Scientist: The target is a glyoxalase/bleomycin resistance/extradiol dioxygenase family protein from Desulfobacterales.

Target sequence: MKINSLYPVIGTKNIESSRAFYAEHFDMETTFDSDWYASMKTKGDSGFELAFLDYTHPSVPVAFQVEGKGVLINIEVADVDQVYDRLGNKGVEMVLDIRSEEWGQRHFIIQDPNGILVDVIQNIEASGEYAAQYQ

Starting nanobody, numbered sequentially along the chain: QVQLVEYGGGSVQAGGYLRLSCVASGSSFPPFYMGWYRQAPGKERELVASIINSWLTDYADSVKGRFTISRDNAKNTVYLQMNSLKPEDTAVYYCAAQASPRTSERYWGQGTQVTVSS

The predicted pose of the binder on its target:
Amino acid sequence: MKINSLYPVIGTKNIESSRAFYAEHFDMETTFDSDWYASMKTKGDSGFELAFLDYTHPSVPVAFQVEGKGVLINIEVADVDQVYDRLGNKGVEMVLDIRSEEWGQRHFIIQDPNGILVDVIQNIEASGEYAAQYQ
Amino acid sequence: QVQLVEYGGGSVQAGGYLRLSCVASGSSFPPFYMGWYRQAPGKERELVASIINSWLTDYADSVKGRFTISRDNAKNTVYLQMNSLKPEDTAVYYCAAQASPRTSERYWGQGTQVTVSS
């Protein structure tokens, strides 16, 4: 089996603010834009995709007309400190302040306009107990 | 390159019906987005109906309940069933497509005339 694409479509009432958040703070390119559906991708060769859907739109089956919940979005970056400083300068509030974890991540957590947690991560060398496990 | 060709235009009396088809060729299918647009003389081109991911359909308020967009992926074709036609539906109808959510490039057909006489 070959998978040609994989991306979430997140149910939200906040289409434009969701699109603007990821465009502004993560430099994502908008590839489709309307008042009830937006599609975006990361720039460069990766092209990872994210989409937003008005979950009350009549084309959505009634049983699935619910807000998108129970997900976190992980964004792995080359230089998390640079992203942290840029977002802090724009007044973005941190849910978890930037820190290094012993298991090998340096990261901070914010919320998007939907209250979805966005974990911004740089992979680093593990330390302490975890360094001993990874040998 | 995606190439789009519209069929099914013509003249009908008010209250009549027509079915437009848009046949796509030249790249992978199904496209991410297919839309029907129309342009009356002296007016801006407007979205009439669209379909995203083969099943998410949307309509302009002026055509809701009268027009239905559908597709047949095996035939690389999208349809616009137009019922209860009105003189104000008179326009050139264009098919548009966006092949994938990874690109914003949009392809257009040459259009087909629909004329509704009162």

Colleague: All structures and binding outcomes here are computed predictions, with no measurements behind them.

Scientist: What happens with the binder swaps D58Y in CDR2 and S104T in CDR3?

Colleague: Predicted binding is greatly reduced, so the starting design remains our reference. Its Asp58 hydrogen-bonds to target Trp36 and His57, and its Ser104 rests against target Thr31. A bulky tyrosine may not fit where aspartate does, but the variant cannot be placed reliably, and either swap could be responsible.

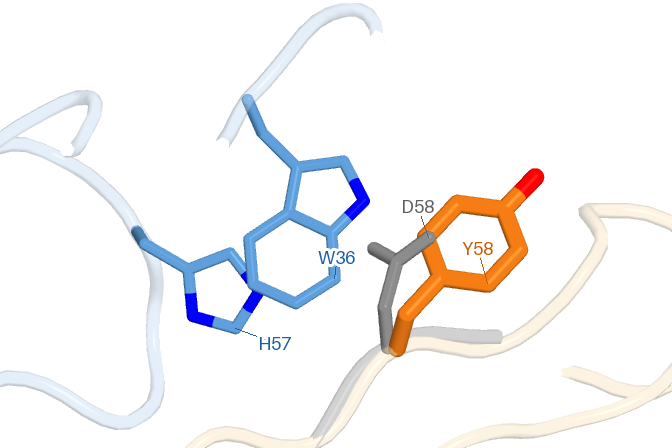
D58Y beside target Trp36 and His57, with the old side chain gray, the new one orange and target residues blue. These views use one predicted model apiece and draw its polar contacts as dashes; a bond that most other predictions lack is treated as absent in the text.

Scientist: And N53I with D58G, both in CDR2?

Colleague: That design comes out far behind in the prediction, with no dependable binding arrangement. Binder Asn53 only grazes target Tyr7 and Tyr37, whereas glycine at 58 removes a side chain engaging target Trp36 and His57. That loss seems the likelier cause.

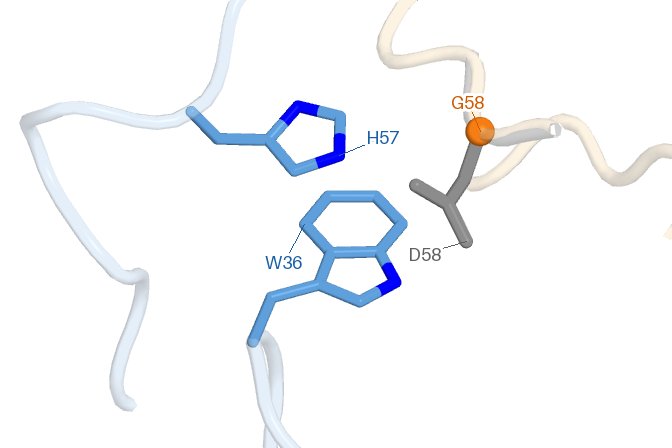
D58G overlaid on the reference pose, with target Trp36 and His57.

Scientist: How about one swap in each CDR: F32Y, L56F and P101G?

Colleague: Predicted binding is reduced. In the reference, binder Phe32 meets target Phe32 and Tyr37, binder Leu56 nestles among target Trp36, Tyr37 and Leu53, and binder Pro101 touches target Tyr7. Larger side chains might crowd this patch while glycine loosens CDR3, though the new contacts are uncertain.

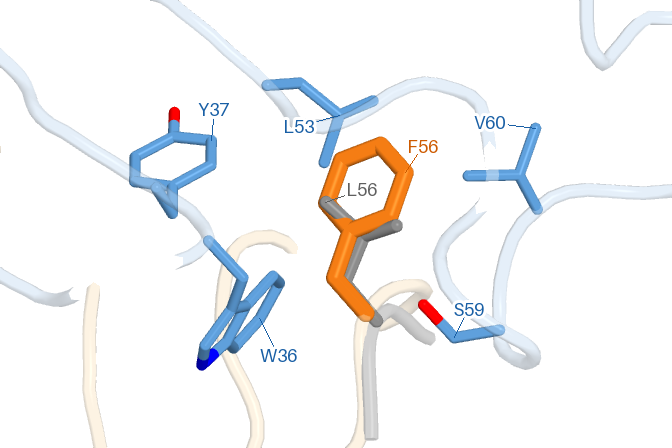
L56F among target Trp36, Tyr37 and Leu53.

Scientist: What about Y33F in CDR1 with P101S in CDR3?

Colleague: Predicted binding is improved, and this becomes the reference. Binder residue 33 still lies against target Phe32 without its hydroxyl. Binder Ser101 gives up proline's contact with target Tyr7, keeps the backbone hydrogen bond to target Thr31 and adds a hydrogen bond to target Glu49. A small donor plausibly suits that carboxylate, although neither swap is tested alone.

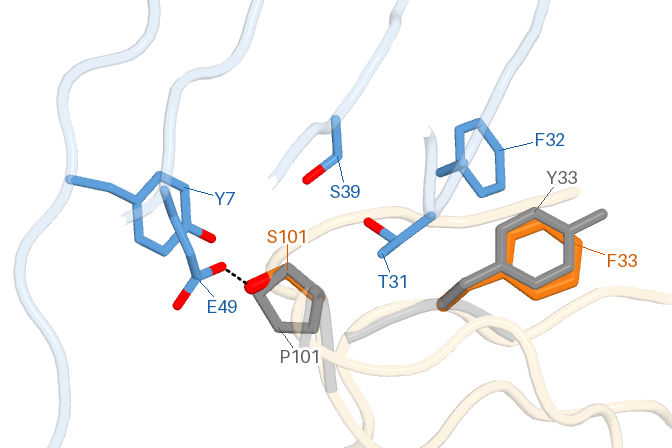
P101S and Y33F with target Tyr7, Thr31, Phe32 and Glu49.

Scientist: How do I52P in CDR2 and S104P in CDR3 fare?

Colleague: They are predicted to be strongly deleterious. Binder Ile52 normally fits against target Phe32, Trp36 and Tyr37, and binder Ser104 against target Thr31. Proline restricts the backbone and removes its amide hydrogen, so either loop might change shape. No trustworthy complex emerges to show which.

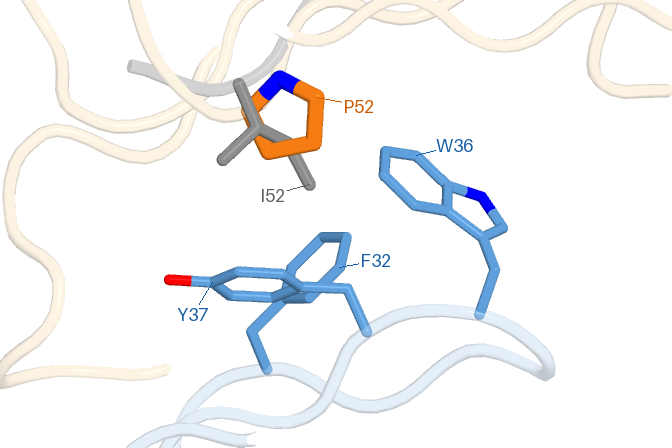
I52P with target Phe32, Trp36 and Tyr37.

Scientist: Suppose CDR3 takes S101R and R106P?

Colleague: The design falls far behind in the prediction, and its placement is uncertain. Binder Ser101 bonds to target Thr31 and Glu49, while binder Arg106 only brushes target Phe32. Arginine at 101 could in principle pair with the glutamate, but it may be too long, or the proline may distort the loop.

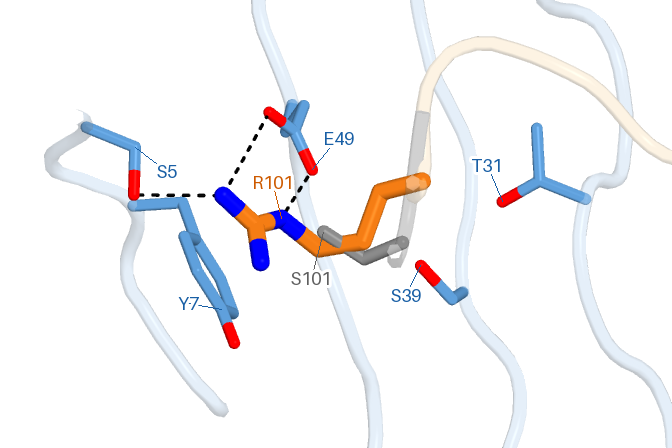
S101R with target Tyr7, Thr31 and Glu49.

Scientist: What do F32Y, I52F and S101G do across the three loops?

Colleague: Predicted binding drops sharply, leaving no credible docking. Binder Phe32 and Ile52 both lean on target Phe32 and Tyr37, so enlarging them together may overfill that space. Glycine at 101 also removes the hydroxyl that bonds to target Glu49.

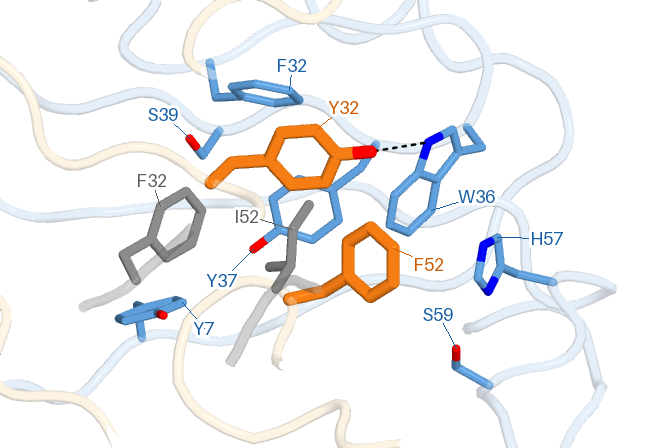
I52F and F32Y with target Phe32, Trp36 and Tyr37.

Scientist: And N53L, T57R and D58H, all in CDR2?

Colleague: This design comes out ahead in the prediction, and all three swaps join the reference. Binder Leu53 packs against target Tyr37, which asparagine hardly reaches. Binder Arg57 turns a glancing contact with target Ser59 into a hydrogen bond, but through its backbone, so its charge need not matter. Binder His58 stays against target Trp36 and His57, hydrogen-bonding only to the latter.

Neighbors adjust too. The binder's framework Leu47 gains contact with target Trp36 as its Ile52 loses it, its Leu56 reaches target His57, and its Trp55 trades target Pro61 for Ser59. The benefit may come from the loop's overall fit.

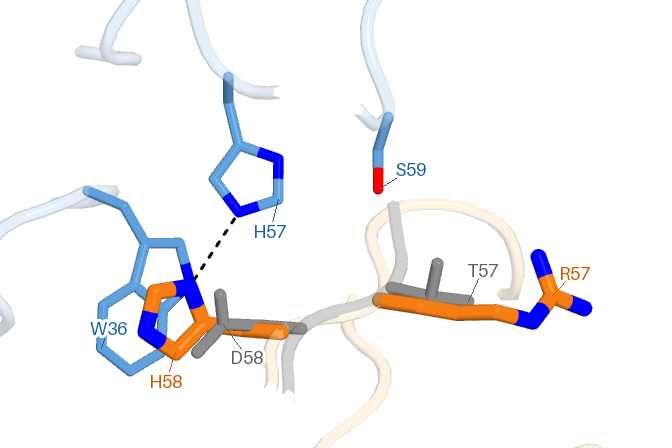
D58H and T57R with target Trp36, His57 and Ser59.

Scientist: What if H58D and S101P restore two starting residues, alongside S104P?

Colleague: Predicted binding is much reduced, with no reliable geometry. The binder loses the histidine ring beside target Trp36 and His57, the hydroxyl bonding to target Glu49, and the serine against target Thr31. Since the starting interface accommodates both restored residues, proline at 104 is a suspect, though it is never tried alone.

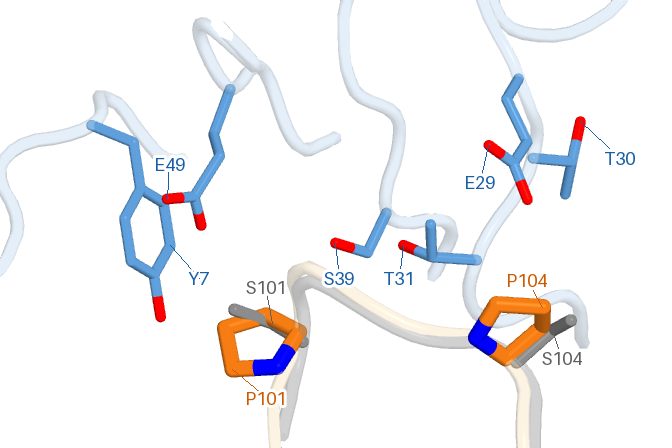
S101P and S104P with target Tyr7, Thr31 and Glu49.

Scientist: How about F32L in CDR1, S50V in CDR2 and R106E in CDR3?

Colleague: The combination is predicted to be highly deleterious. Binder Leu32 loses phenylalanine's packing against target Phe32 and Tyr37 and merely skims target Tyr7. Binder Val50 sits closer to target Trp36 than serine does, and binder Glu106 makes no lasting contact. Elsewhere, binder His58 gains a hydrogen bond to target Trp36, binder Leu47 leaves that ring, and binder Leu56 exchanges target Tyr37 for Ser59. The lost packing on aromatic rings probably outweighs the gains.

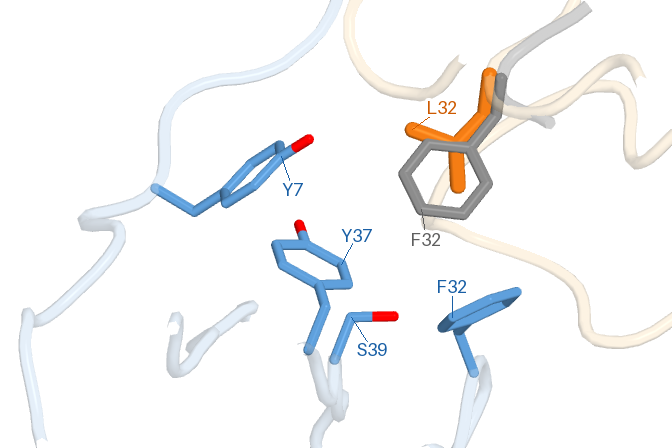
F32L with target Tyr7, Phe32 and Tyr37.

Scientist: What comes of I52S and W55R in CDR2?

Colleague: They put the design far behind in the prediction. In the reference, binder Ile52 covers target Phe32 and Tyr37, and binder Trp55 lies along target Ser59 and Val60. A small polar residue and a flexible charged one presumably replace those surfaces poorly, but their positions are unresolved.

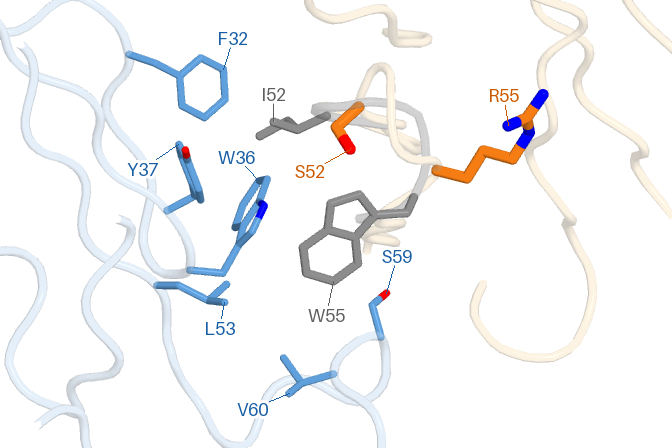
W55R and I52S overlaid on the reference pose, with target Phe32, Tyr37, Ser59 and Val60.

Scientist: And I52F and W55S there, with Q98I in CDR3?

Colleague: Predicted binding falls steeply, and no convincing complex forms. Phenylalanine may crowd target Phe32 and Tyr37, while serine offers target Ser59 and Val60 little surface. Isoleucine also cannot reproduce the side-chain hydrogen bond from binder Gln98 to the backbone of target Thr31.

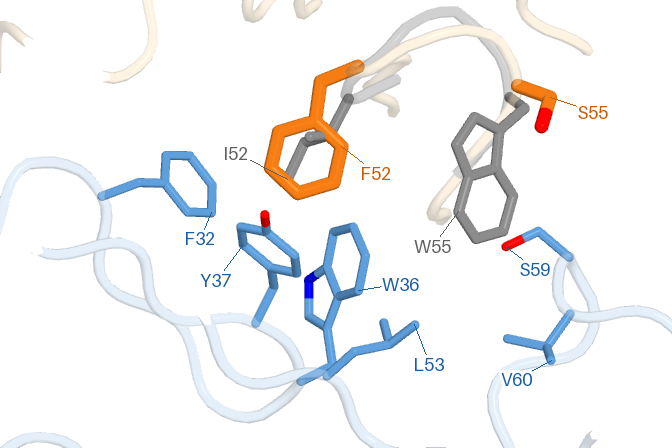
I52F and W55S with target Phe32, Tyr37, Ser59 and Val60.

Scientist: What about W55N with the CDR3 swap R102Y?

Colleague: That pair is predicted to be severely deleterious. Binder Arg102 forms a salt bridge with target Glu49, bonds to the backbone of target Gly47 and uses its own backbone to bond to target Lys41. Tyrosine lacks the positive charge, and asparagine at 55 lacks tryptophan's broad ring. Both losses could matter, and the variant's contacts cannot be assigned.

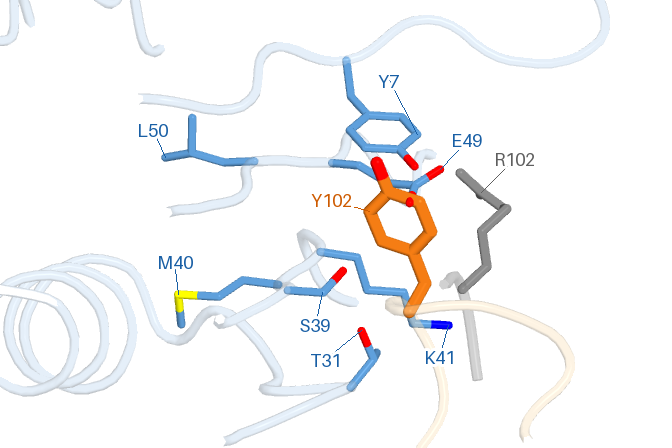
R102Y overlaid on the reference pose, with target Lys41 and Glu49.

Scientist: How does W55S do when paired with Q98H?

Colleague: It lands far behind in the prediction, without a settled orientation. Serine again removes the ring lying on target Ser59 and Val60. Histidine can form hydrogen bonds, but may lack glutamine's flexibility in reaching the backbone of target Thr31.

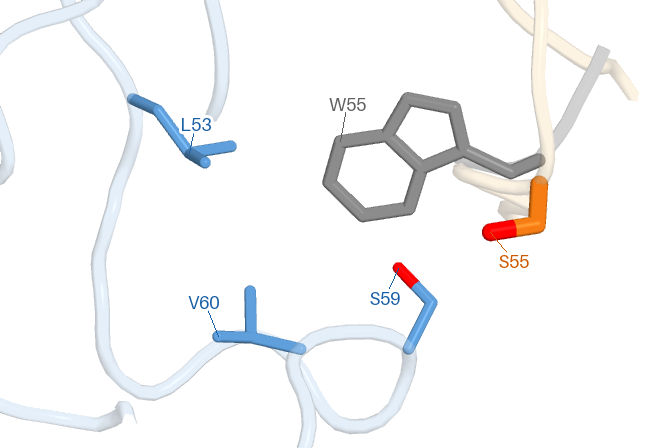
W55S with target Leu53, Ser59 and Val60.

Scientist: And the neighboring CDR2 swaps W55T and L56I?

Colleague: Predicted binding is reduced. Binder Thr55 scarcely reaches target Ser59 and loses target Val60. Binder Ile56 keeps target Tyr37 and Leu53 but loses Trp36 and His57, and the binder's own Leu53 comes away from target Tyr37. Smaller size at 55 and different branching at 56 seem to thin the packing across the loop.

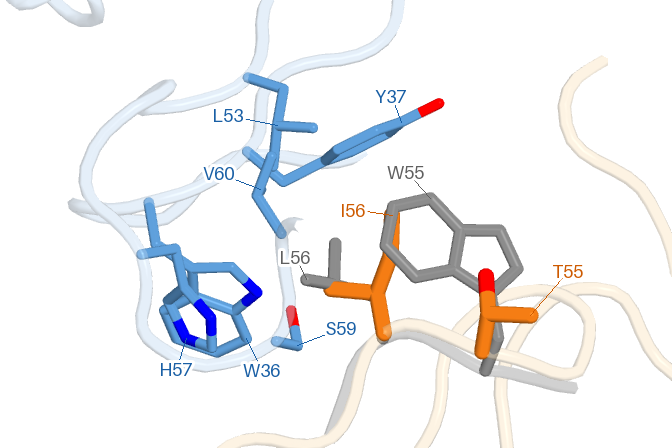
L56I and W55T with target Trp36, Tyr37, Leu53, His57, Ser59 and Val60.

Scientist: What follows from F33S in CDR1 and S101Q in CDR3?

Colleague: A large reduction in predicted binding. Binder Ser33 hardly touches target Phe32, where phenylalanine packs. Binder Gln101 keeps the backbone bond to target Thr31, touches target Tyr7 and Ser39, and bonds to target Tyr37 instead of Glu49. These new contacts apparently cannot replace the missing ring, the glutamate bond, or both.

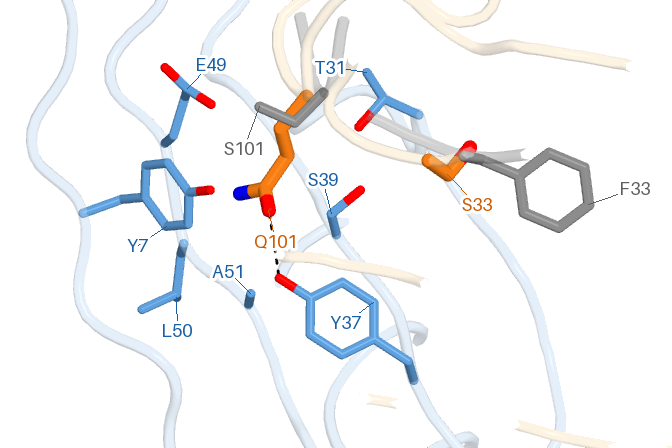
S101Q and F33S with target Tyr7, Thr31, Tyr37, Ser39 and Glu49.

Scientist: How about F29S in CDR1 with L53W in CDR2?

Colleague: The pair is predicted to be beneficial, and both swaps are kept. Binder residue 29 has no persistent target contact before or after. Binder Trp53 retains leucine's contact with target Tyr37, extends to target Val9 and hydrogen-bonds to target Tyr7. Indole offers both a broad face and a donor, a likely explanation, though an indirect effect of F29S remains possible.

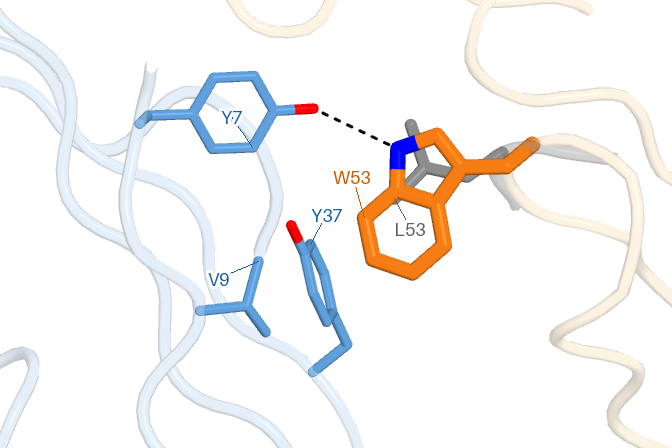
L53W with target Tyr7, Val9 and Tyr37.

Scientist: Which design is best overall?

Colleague: That one, carrying F29S, Y33F, N53W, T57R, D58H and P101S relative to the start. Its predicted binding is greatly improved over the starting design, and its interface is modelled with confidence.

Final sequence: QVQLVEYGGGSVQAGGYLRLSCVASGSSSPPFFMGWYRQAPGKERELVASIIWSWLRHYADSVKGRFTISRDNAKNTVYLQMNSLKPEDTAVYYCAAQASSRTSERYWGQGTQVTVSS

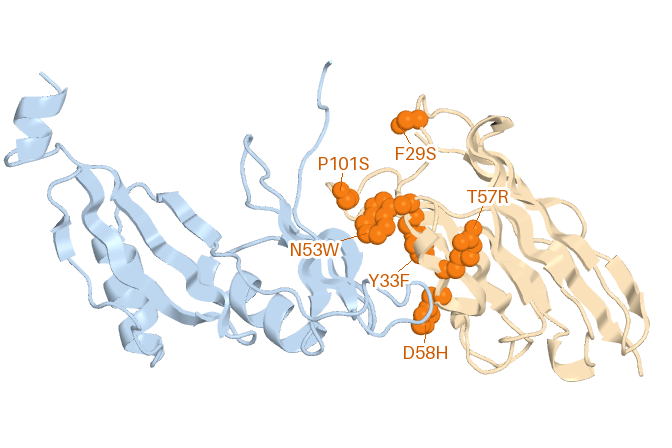
The whole final complex, with the target pale blue, the binder pale orange and side chains that differ from the start as orange spheres.

Scientist: So what does this target want from a binder?

Colleague: The predictions favor close packing over the target's Phe32, Trp36 and Tyr37, supplied by binder phenylalanines at 32 and 33, isoleucine at 52 and leucines at 47 and 56. Around that patch they favor rings: tryptophan at 53 toward target Tyr7 and Val9, tryptophan at 55 along target Ser59 and Val60, and histidine at 58 beside target His57. CDR3 supplies the polar side, with glutamine at 98 and serine at 104 meeting target Thr31, and serine at 101 and arginine at 102 engaging target Glu49.

They disfavor designs that remove the rings at binder positions 32, 33 or 55, reshape the aliphatic side chains at 52 or 56, put glycine or tyrosine at 58, replace Gln98 or Arg102, or introduce proline at 52, 104 or 106. Because the swaps always come in groups, each single-position preference is an inference.